# Fitting a minibinder to HypA

Let's begin with the surface the binder covers: an exposed strand edge and the end of a neighbouring helix on HypA, a hydrogenase maturation factor from Clostridia. Our 89-residue minibinder lays its third strand along that edge and brings its first helix up to the target's helix.

Here is the target: MHELAVTQSILKICIDEGEKYNVKRIKKLNIKVGELTDLVPSCISYYFKIVAKDTIAEEAEINIEKIKVAITCNKCGYKGELGENNYVCPKCKGNNYKIIKGREFYLDTMEVD

And here is the starting binder: MKELEIEEKDGEIHITVDLPGILADLVNFLKDYMGGEFMLRIYVRRSFLGREDPFKSTVLDYPEKVRENLEEFREKLREFVEEFKEKNQ

Modelled complex:
């Protein structure tokens, strides 16, 4: 449901871009998914096969890469990733920070012929 | 100028073009030049249509004939870009 709507948005973007460039067929989509989105890559891939039928993206390979959570610490100024399974600033060990990466979801590249 | 950058690396041709409105024409040029025997990787997130931000793409799986004559390809692509600039200034 959530993944279906998101997948339909990806399809619309890649079709719109493909038609803009007069592309015959989309071969591969590289998608970036933030760790904090709670989106399941296998669900996105499953729904894409369904919604892409009879389009220029029907046979496209879907590659999904995760974006790690990154912060700016309000206390010490650290900018960077939180590290694995950690919810505190790596430098000062505080929890007063702003999340700057990890909530994204987007189409990064597409390979076409 | 940095309006057109062409770099060959690891069997791939990386093209960066900083000319608004060139994207569809560039794809058509590539199709004509390579006889449709190639794959193009388009960097969607970094493309800002309607601005002078660079278009980035990578040509993949192109013909050996082109690979053997990369300097000719570079010259023809540069000529195409210059013709586009003259028509759209």
């Amino acid at each position: 449901m959530h993944e279906l709507a998101v997948t339909q948005s990806i399809l619309k973007i890649c079709i719109d871009e493909g038609e803009k460039y007069n592309v015959k067929r989309i071969k591969k989509l590289n998608i970036k998914v933030g760790e904090l989105t709670d989106l399941v890559p296998s669900c996105i891939s499953y729904y894409f096969k369904i919604v892409a039928k009879d389009t220029i993206a029907e046979e496209a390979e879907i590659n999904i890469e995760k974006i790690k959570v990154a912060i700016t610490c309000n206390k010490c100024g650290y900018k960077g990733e939180l590290g694995e399974n950690n919810y505190v600033c790596p430098k000062c060990k505080g929890n007063n920070y702003k999340i700057i990466k990890g909530r994204e979801f987007y189409l990064d590249t597409m390979e076409v012929d | 100028m940095k309006e057109l950058e062409i770099e060959e690396k690891d069997g791939e041709i990386h093209i960066t073009v900083d000319l608004p409105g060139i994207l569809a024409d560039l794809v058509n040029f590539l199709k004509d030049y390579m006889g449709g025997e190639f794959m193009l990787r388009i960097y969607v997130r970094r493309s800002f249509l309607g601005r002078e931000d660079p278009f980035k793409s990578t040509v993949l799986d192109y013909p050996e004939k082109v690979r053997e004559n990369l300097e000719e390809f570079r010259e023809k692509l540069r000529e195409f870009v210059e013709e586009f600039k003259e028509k759209n200034q």

All the structures and binding outcomes we discuss are computed, and none is measured. We compare each candidate with the best design so far, which we call the reference.

## The binder's sheet

Our first candidate is L60P, in the fourth strand, where the binder's Leu60 only grazes the target's Glu111. The predicted effect on binding: probable impairment. No reliable bound arrangement emerges. Proline lacks a backbone amide hydrogen, so it may disturb the binder's own sheet.

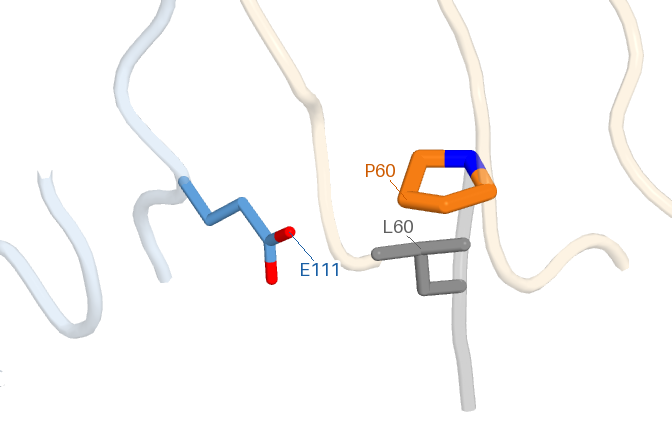
L60P near the target's Glu111, with the old side chain in gray, the new one in orange and target residues in blue. Here and below, any dashes link polar atoms that lie close in one sampled model; the text follows the consensus of the predictions, so the two can differ.

Next is M39W, in the third strand, where methionine rests against the target's Lys27 and Glu111. With this substitution, the modelled interaction is undermined. The binder's placement becomes uncertain, perhaps because the bulky, rigid indole fits poorly beside those charged side chains.

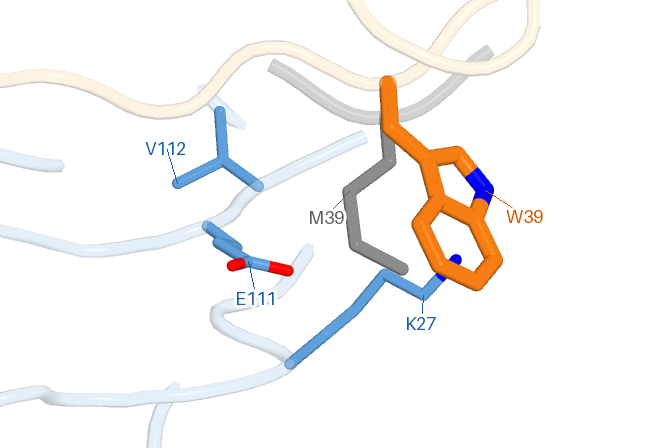
M39W with the target's Lys27, Glu111 and Val112.

One position along, L40M replaces a leucine whose backbone hydrogen-bonds to that of the target's Val112. In the prediction, it appears neutral, so the starting design remains our reference. Methionine keeps the bond, as we might expect when only main-chain atoms are involved.

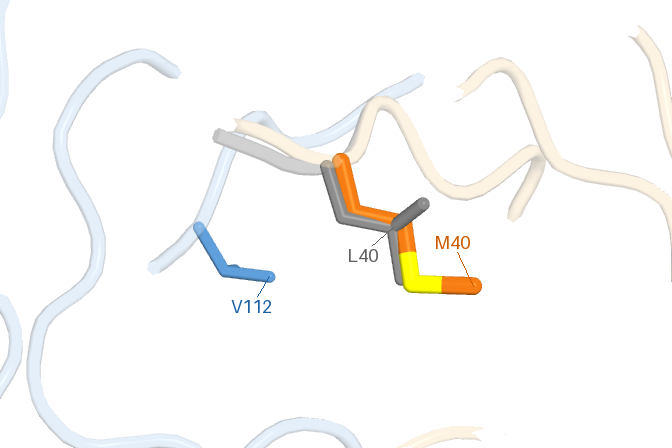
L40M beside the target's Val112.

## Around the target's helix

L23D takes us to the binder's first helix, where leucine lies against the target's Tyr21. This variant's predicted engagement intensifies greatly, and it becomes the reference.

Aspartate still touches Tyr21, but also hydrogen-bonds to it and forms a salt bridge with the target's Lys20. Nearby, the binder's Val27 now meets that tyrosine, and its Lys31 gains a hydrogen bond to the tyrosine's backbone. The carboxylate probably satisfies polar partners that leucine cannot, helping to seat the whole helix.

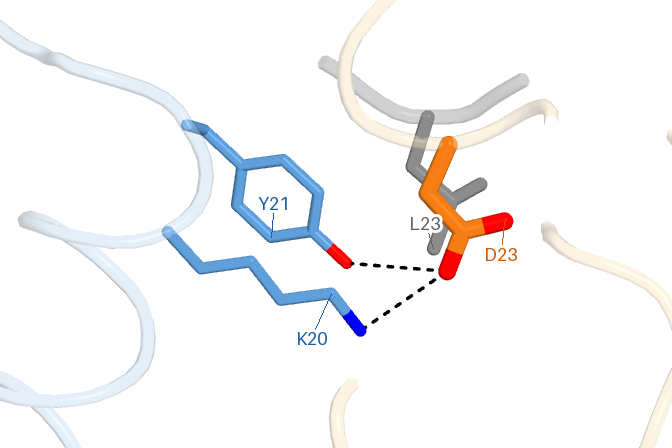
L23D with the target's Lys20 and Tyr21.

Now take two substitutions together. D23S replaces that aspartate, while I42T replaces a third-strand isoleucine that touches the target's Tyr21 and pairs with the backbone of its Met110. Relative to the reference, the computed association weakens sharply, and the binder has no dependable placement. Losing the charge could matter, as could losing hydrophobic surface, but this candidate cannot separate the two.

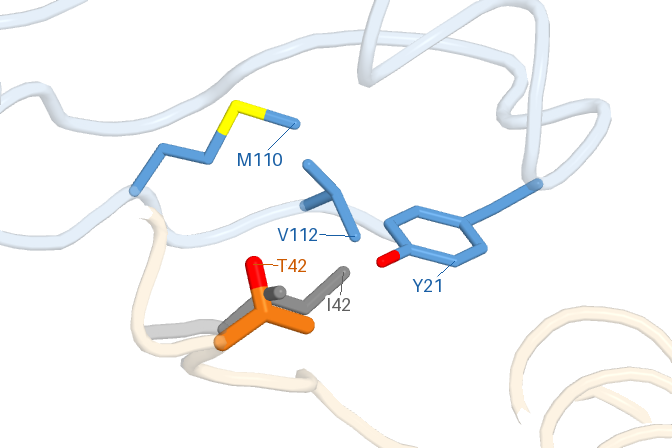
I42T with the target's Tyr21, Met110 and Val112.

D23F puts an aromatic ring where aspartate bonds to the target's Lys20 and Tyr21. The prediction: probable impairment, and a large one. We have no trustworthy complex to inspect, but phenylalanine can supply neither the salt bridge nor the hydrogen bond, which plausibly explains the loss.

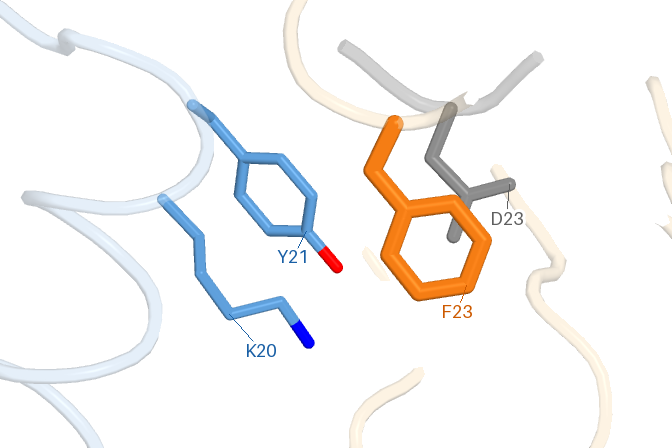
D23F beside the target's Lys20 and Tyr21.

## The paired strand and its neighbours

R45E reverses a charge in the loop after the third strand, where arginine leans on the target's Tyr106 and hydrogen-bonds to it. Owing to this substitution, the predicted interaction is reinforced, and we carry it forward with Asp23. Yet the glutamate has no lasting partner on the target, so the contacts do not explain the gain.

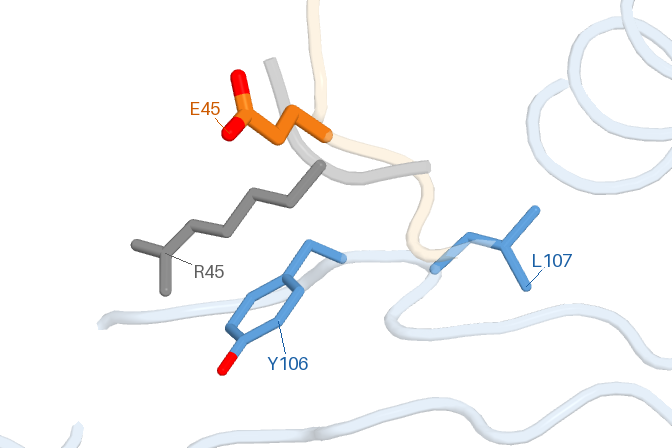
R45E with the target's Tyr106 and Leu107.

I42S changes the isoleucine that sits against the target's Tyr21 and shares a backbone bond with its Met110. By the calculation, it appears to compromise binding severely, leaving the binder's position in doubt. Serine has the same backbone groups, so the likelier cause is the loss of a hydrophobic side chain that favors strands.

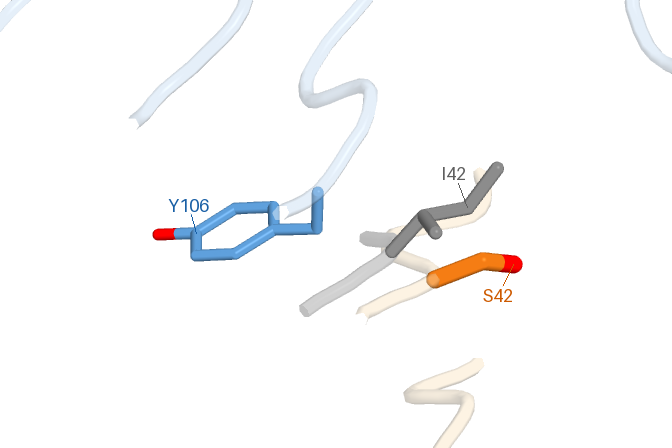
I42S, with the old binder overlaid on the new pose and the target's Tyr106 drawn.

The next candidate combines M39T with E45R. The binder's Met39 contacts the target's Lys27, Glu111 and Val112, while its Glu45 has no regular partner. Predicted engagement likely intensifies, and this becomes the reference.

Threonine hydrogen-bonds to Lys27 and stays against Glu111, whereas the restored arginine makes no persistent contact. Notice that only M39T separates this candidate from the earlier, lower-ranked L23D design. That points to the threonine, whose small, polar side chain probably suits these charged surroundings.

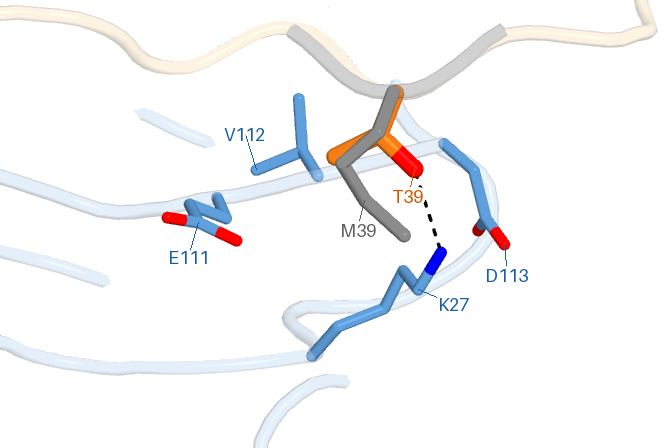
M39T with the target's Lys27, Glu111, Val112 and Asp113.

S57V replaces a fourth-strand serine that makes no sustained contact with HypA. Relative to the reference, the modelled association is essentially unaltered, so we keep serine. The binder's Val44 picks up a contact with the target's Glu17, but the new valine finds no partner on HypA, which may be why it matters so little.

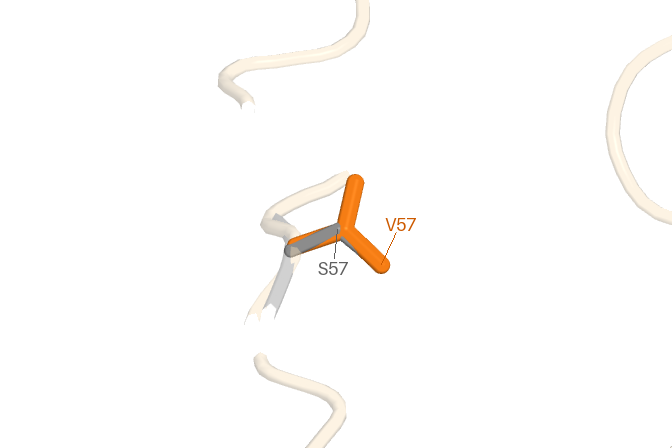
S57V, with no target residue close enough to be drawn.

Back on the third strand, Y43L replaces a tyrosine resting on the target's Thr109. The forecast for binding: probably a wash, and the reference stands. Leucine only brushes the target's Asp108 and Thr109, and the binder's Arg45 comes near the like-charged Lys20 of the target. The aromatic ring seems dispensable.

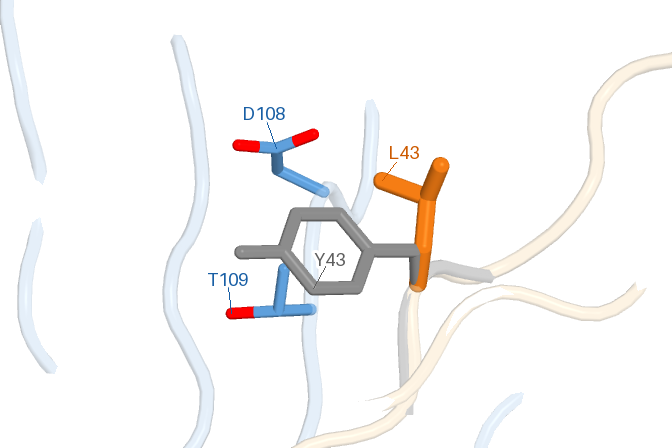
Y43L beside the target's Asp108 and Thr109.

## The helix end and the strand edge

K31R changes a first-helix lysine that hydrogen-bonds to the target's backbone at Tyr21 and Asn22. With this substitution, the computed interaction is largely undisturbed, and we stay with lysine. Arginine keeps only the bond to Tyr21, and the binder's Val44 loses touch with the target's Met110. Either long, positive hydrogen-bond donor apparently serves here.

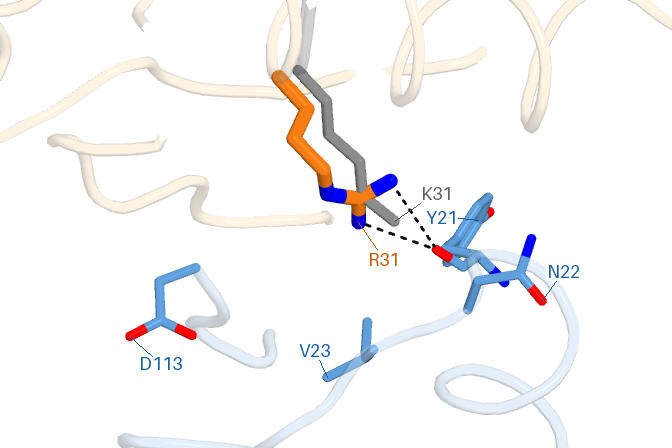
K31R with the target's Tyr21, Asn22, Val23 and Asp113.

Now consider L40P together with Y43W. The leucine pairs with the backbone of the target's Val112, and the tyrosine lies on its Thr109. In the prediction, the combination appears to compromise binding badly, with no convincing complex. Proline could break the strand pairing and tryptophan could crowd the interface, but neither is tested alone.

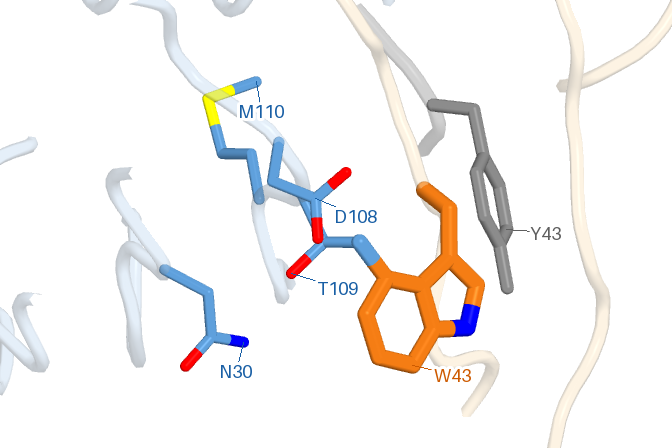
Y43W with the target's Asn30, Asp108, Thr109 and Met110.

I42R puts a long, charged side chain where isoleucine meets the target's Tyr21 and bonds to the main chain of its Met110. This variant's expected engagement fades dramatically, and the binder cannot be placed with assurance. As with serine, a polar residue seems a poor replacement for hydrophobic contact with the tyrosine ring.

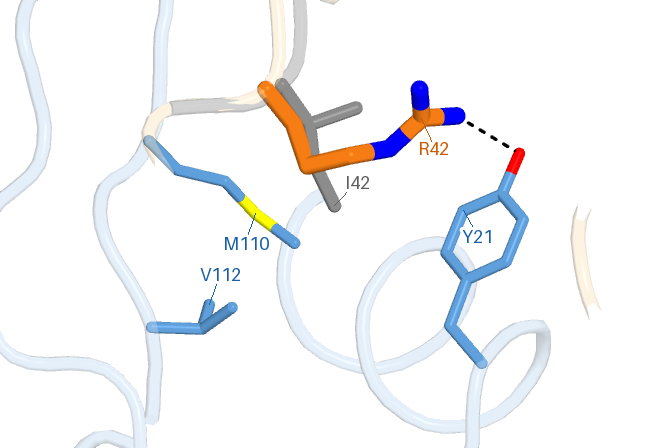
I42R with the target's Tyr21, Met110 and Val112.

D23Q offers a neutral amide in place of the carboxylate that bonds to the target's Lys20 and Tyr21. Against the reference, the predicted association weakens greatly. Glutamine still touches Tyr21, but the salt bridge and hydrogen bond are gone, and the binder's Lys31 loses its bonds to the target's backbone too. Taken with the other variants here, this suggests that polarity alone is not enough, and that the site prefers a short, negative side chain.

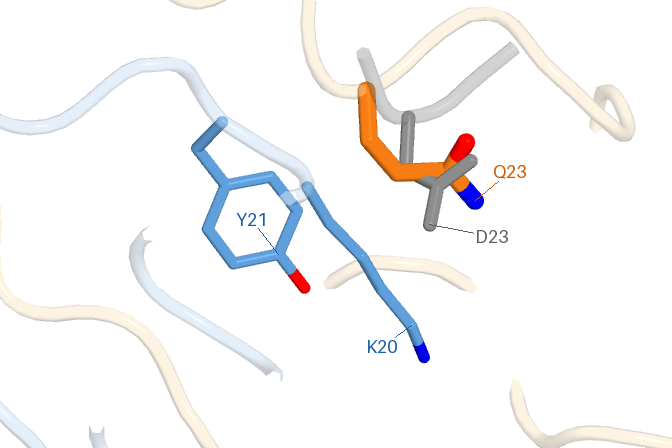
D23Q beside the target's Lys20 and Tyr21.

L40V shortens the side chain of the residue paired with the target's Val112. The modelled effect: probable impairment, so leucine stays. The backbone bond survives, and the binder's Val44 and Arg45 even gain contacts with the target's Glu17 and Tyr106, respectively. These contacts do not account for the decline. Since methionine is tolerated, valine's shorter reach or branching near the backbone may be responsible.

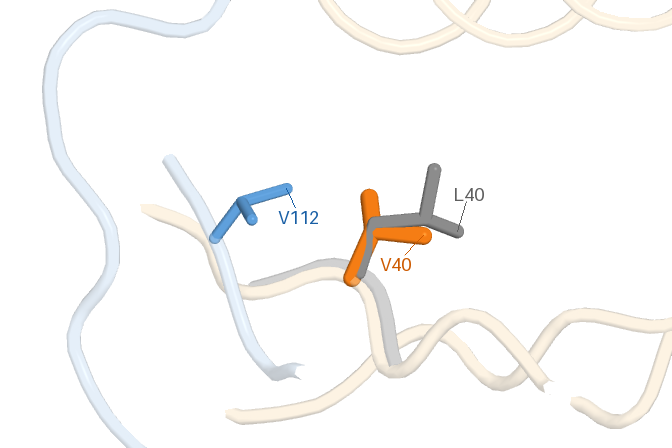
L40V beside the target's Val112.

## The whole interface

The best design overall carries L23D and M39T. Its predicted binding ranks far above that of the start, and its interface is modelled with confidence.

Here is its sequence: MKELEIEEKDGEIHITVDLPGIDADLVNFLKDYMGGEFTLRIYVRRSFLGREDPFKSTVLDYPEKVRENLEEFREKLREFVEEFKEKNQ

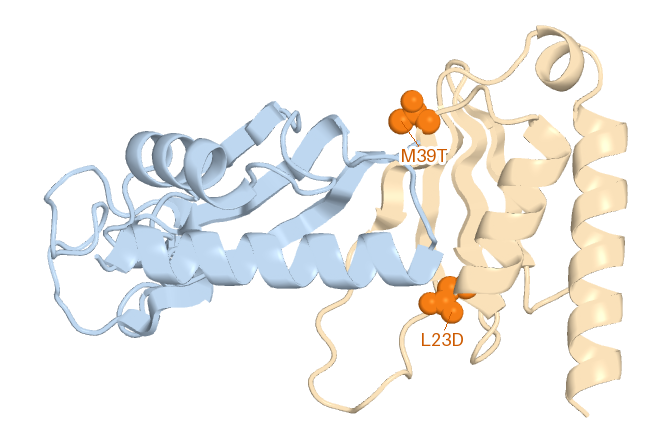
The final complex, with the target in pale blue, the binder in pale orange and side chains that differ from the start as orange spheres.

So what does HypA want from a binder? At its helix, the predictions favor surrounding Tyr21. The binder's Asp23 hydrogen-bonds to that tyrosine while pairing with the target's Lys20, and the binder's hydrophobic Val27, Ile42 and Phe55 lie against it. Lysine or arginine at binder position 31 reaches the backbone nearby.

Along the strand edge, they favor backbone pairing from the binder's Leu40, Ile42 and Val44 to the target's Val112, Met110 and Asp108. The binder's Arg41 adds a salt bridge to the target's Glu111, though no candidate tests its worth. Binder position 39 does best with a small, polar threonine, and position 40 accepts leucine or methionine. Positions 43 and 57 allow some latitude, and glutamate at 45 is favored alongside Met39 but untested with Thr39.

Finally, the predictions advise against proline in the binder's strands, tryptophan at 39 and valine at 40. Above all, they disfavor a polar residue at 42 or giving up the aspartate at 23.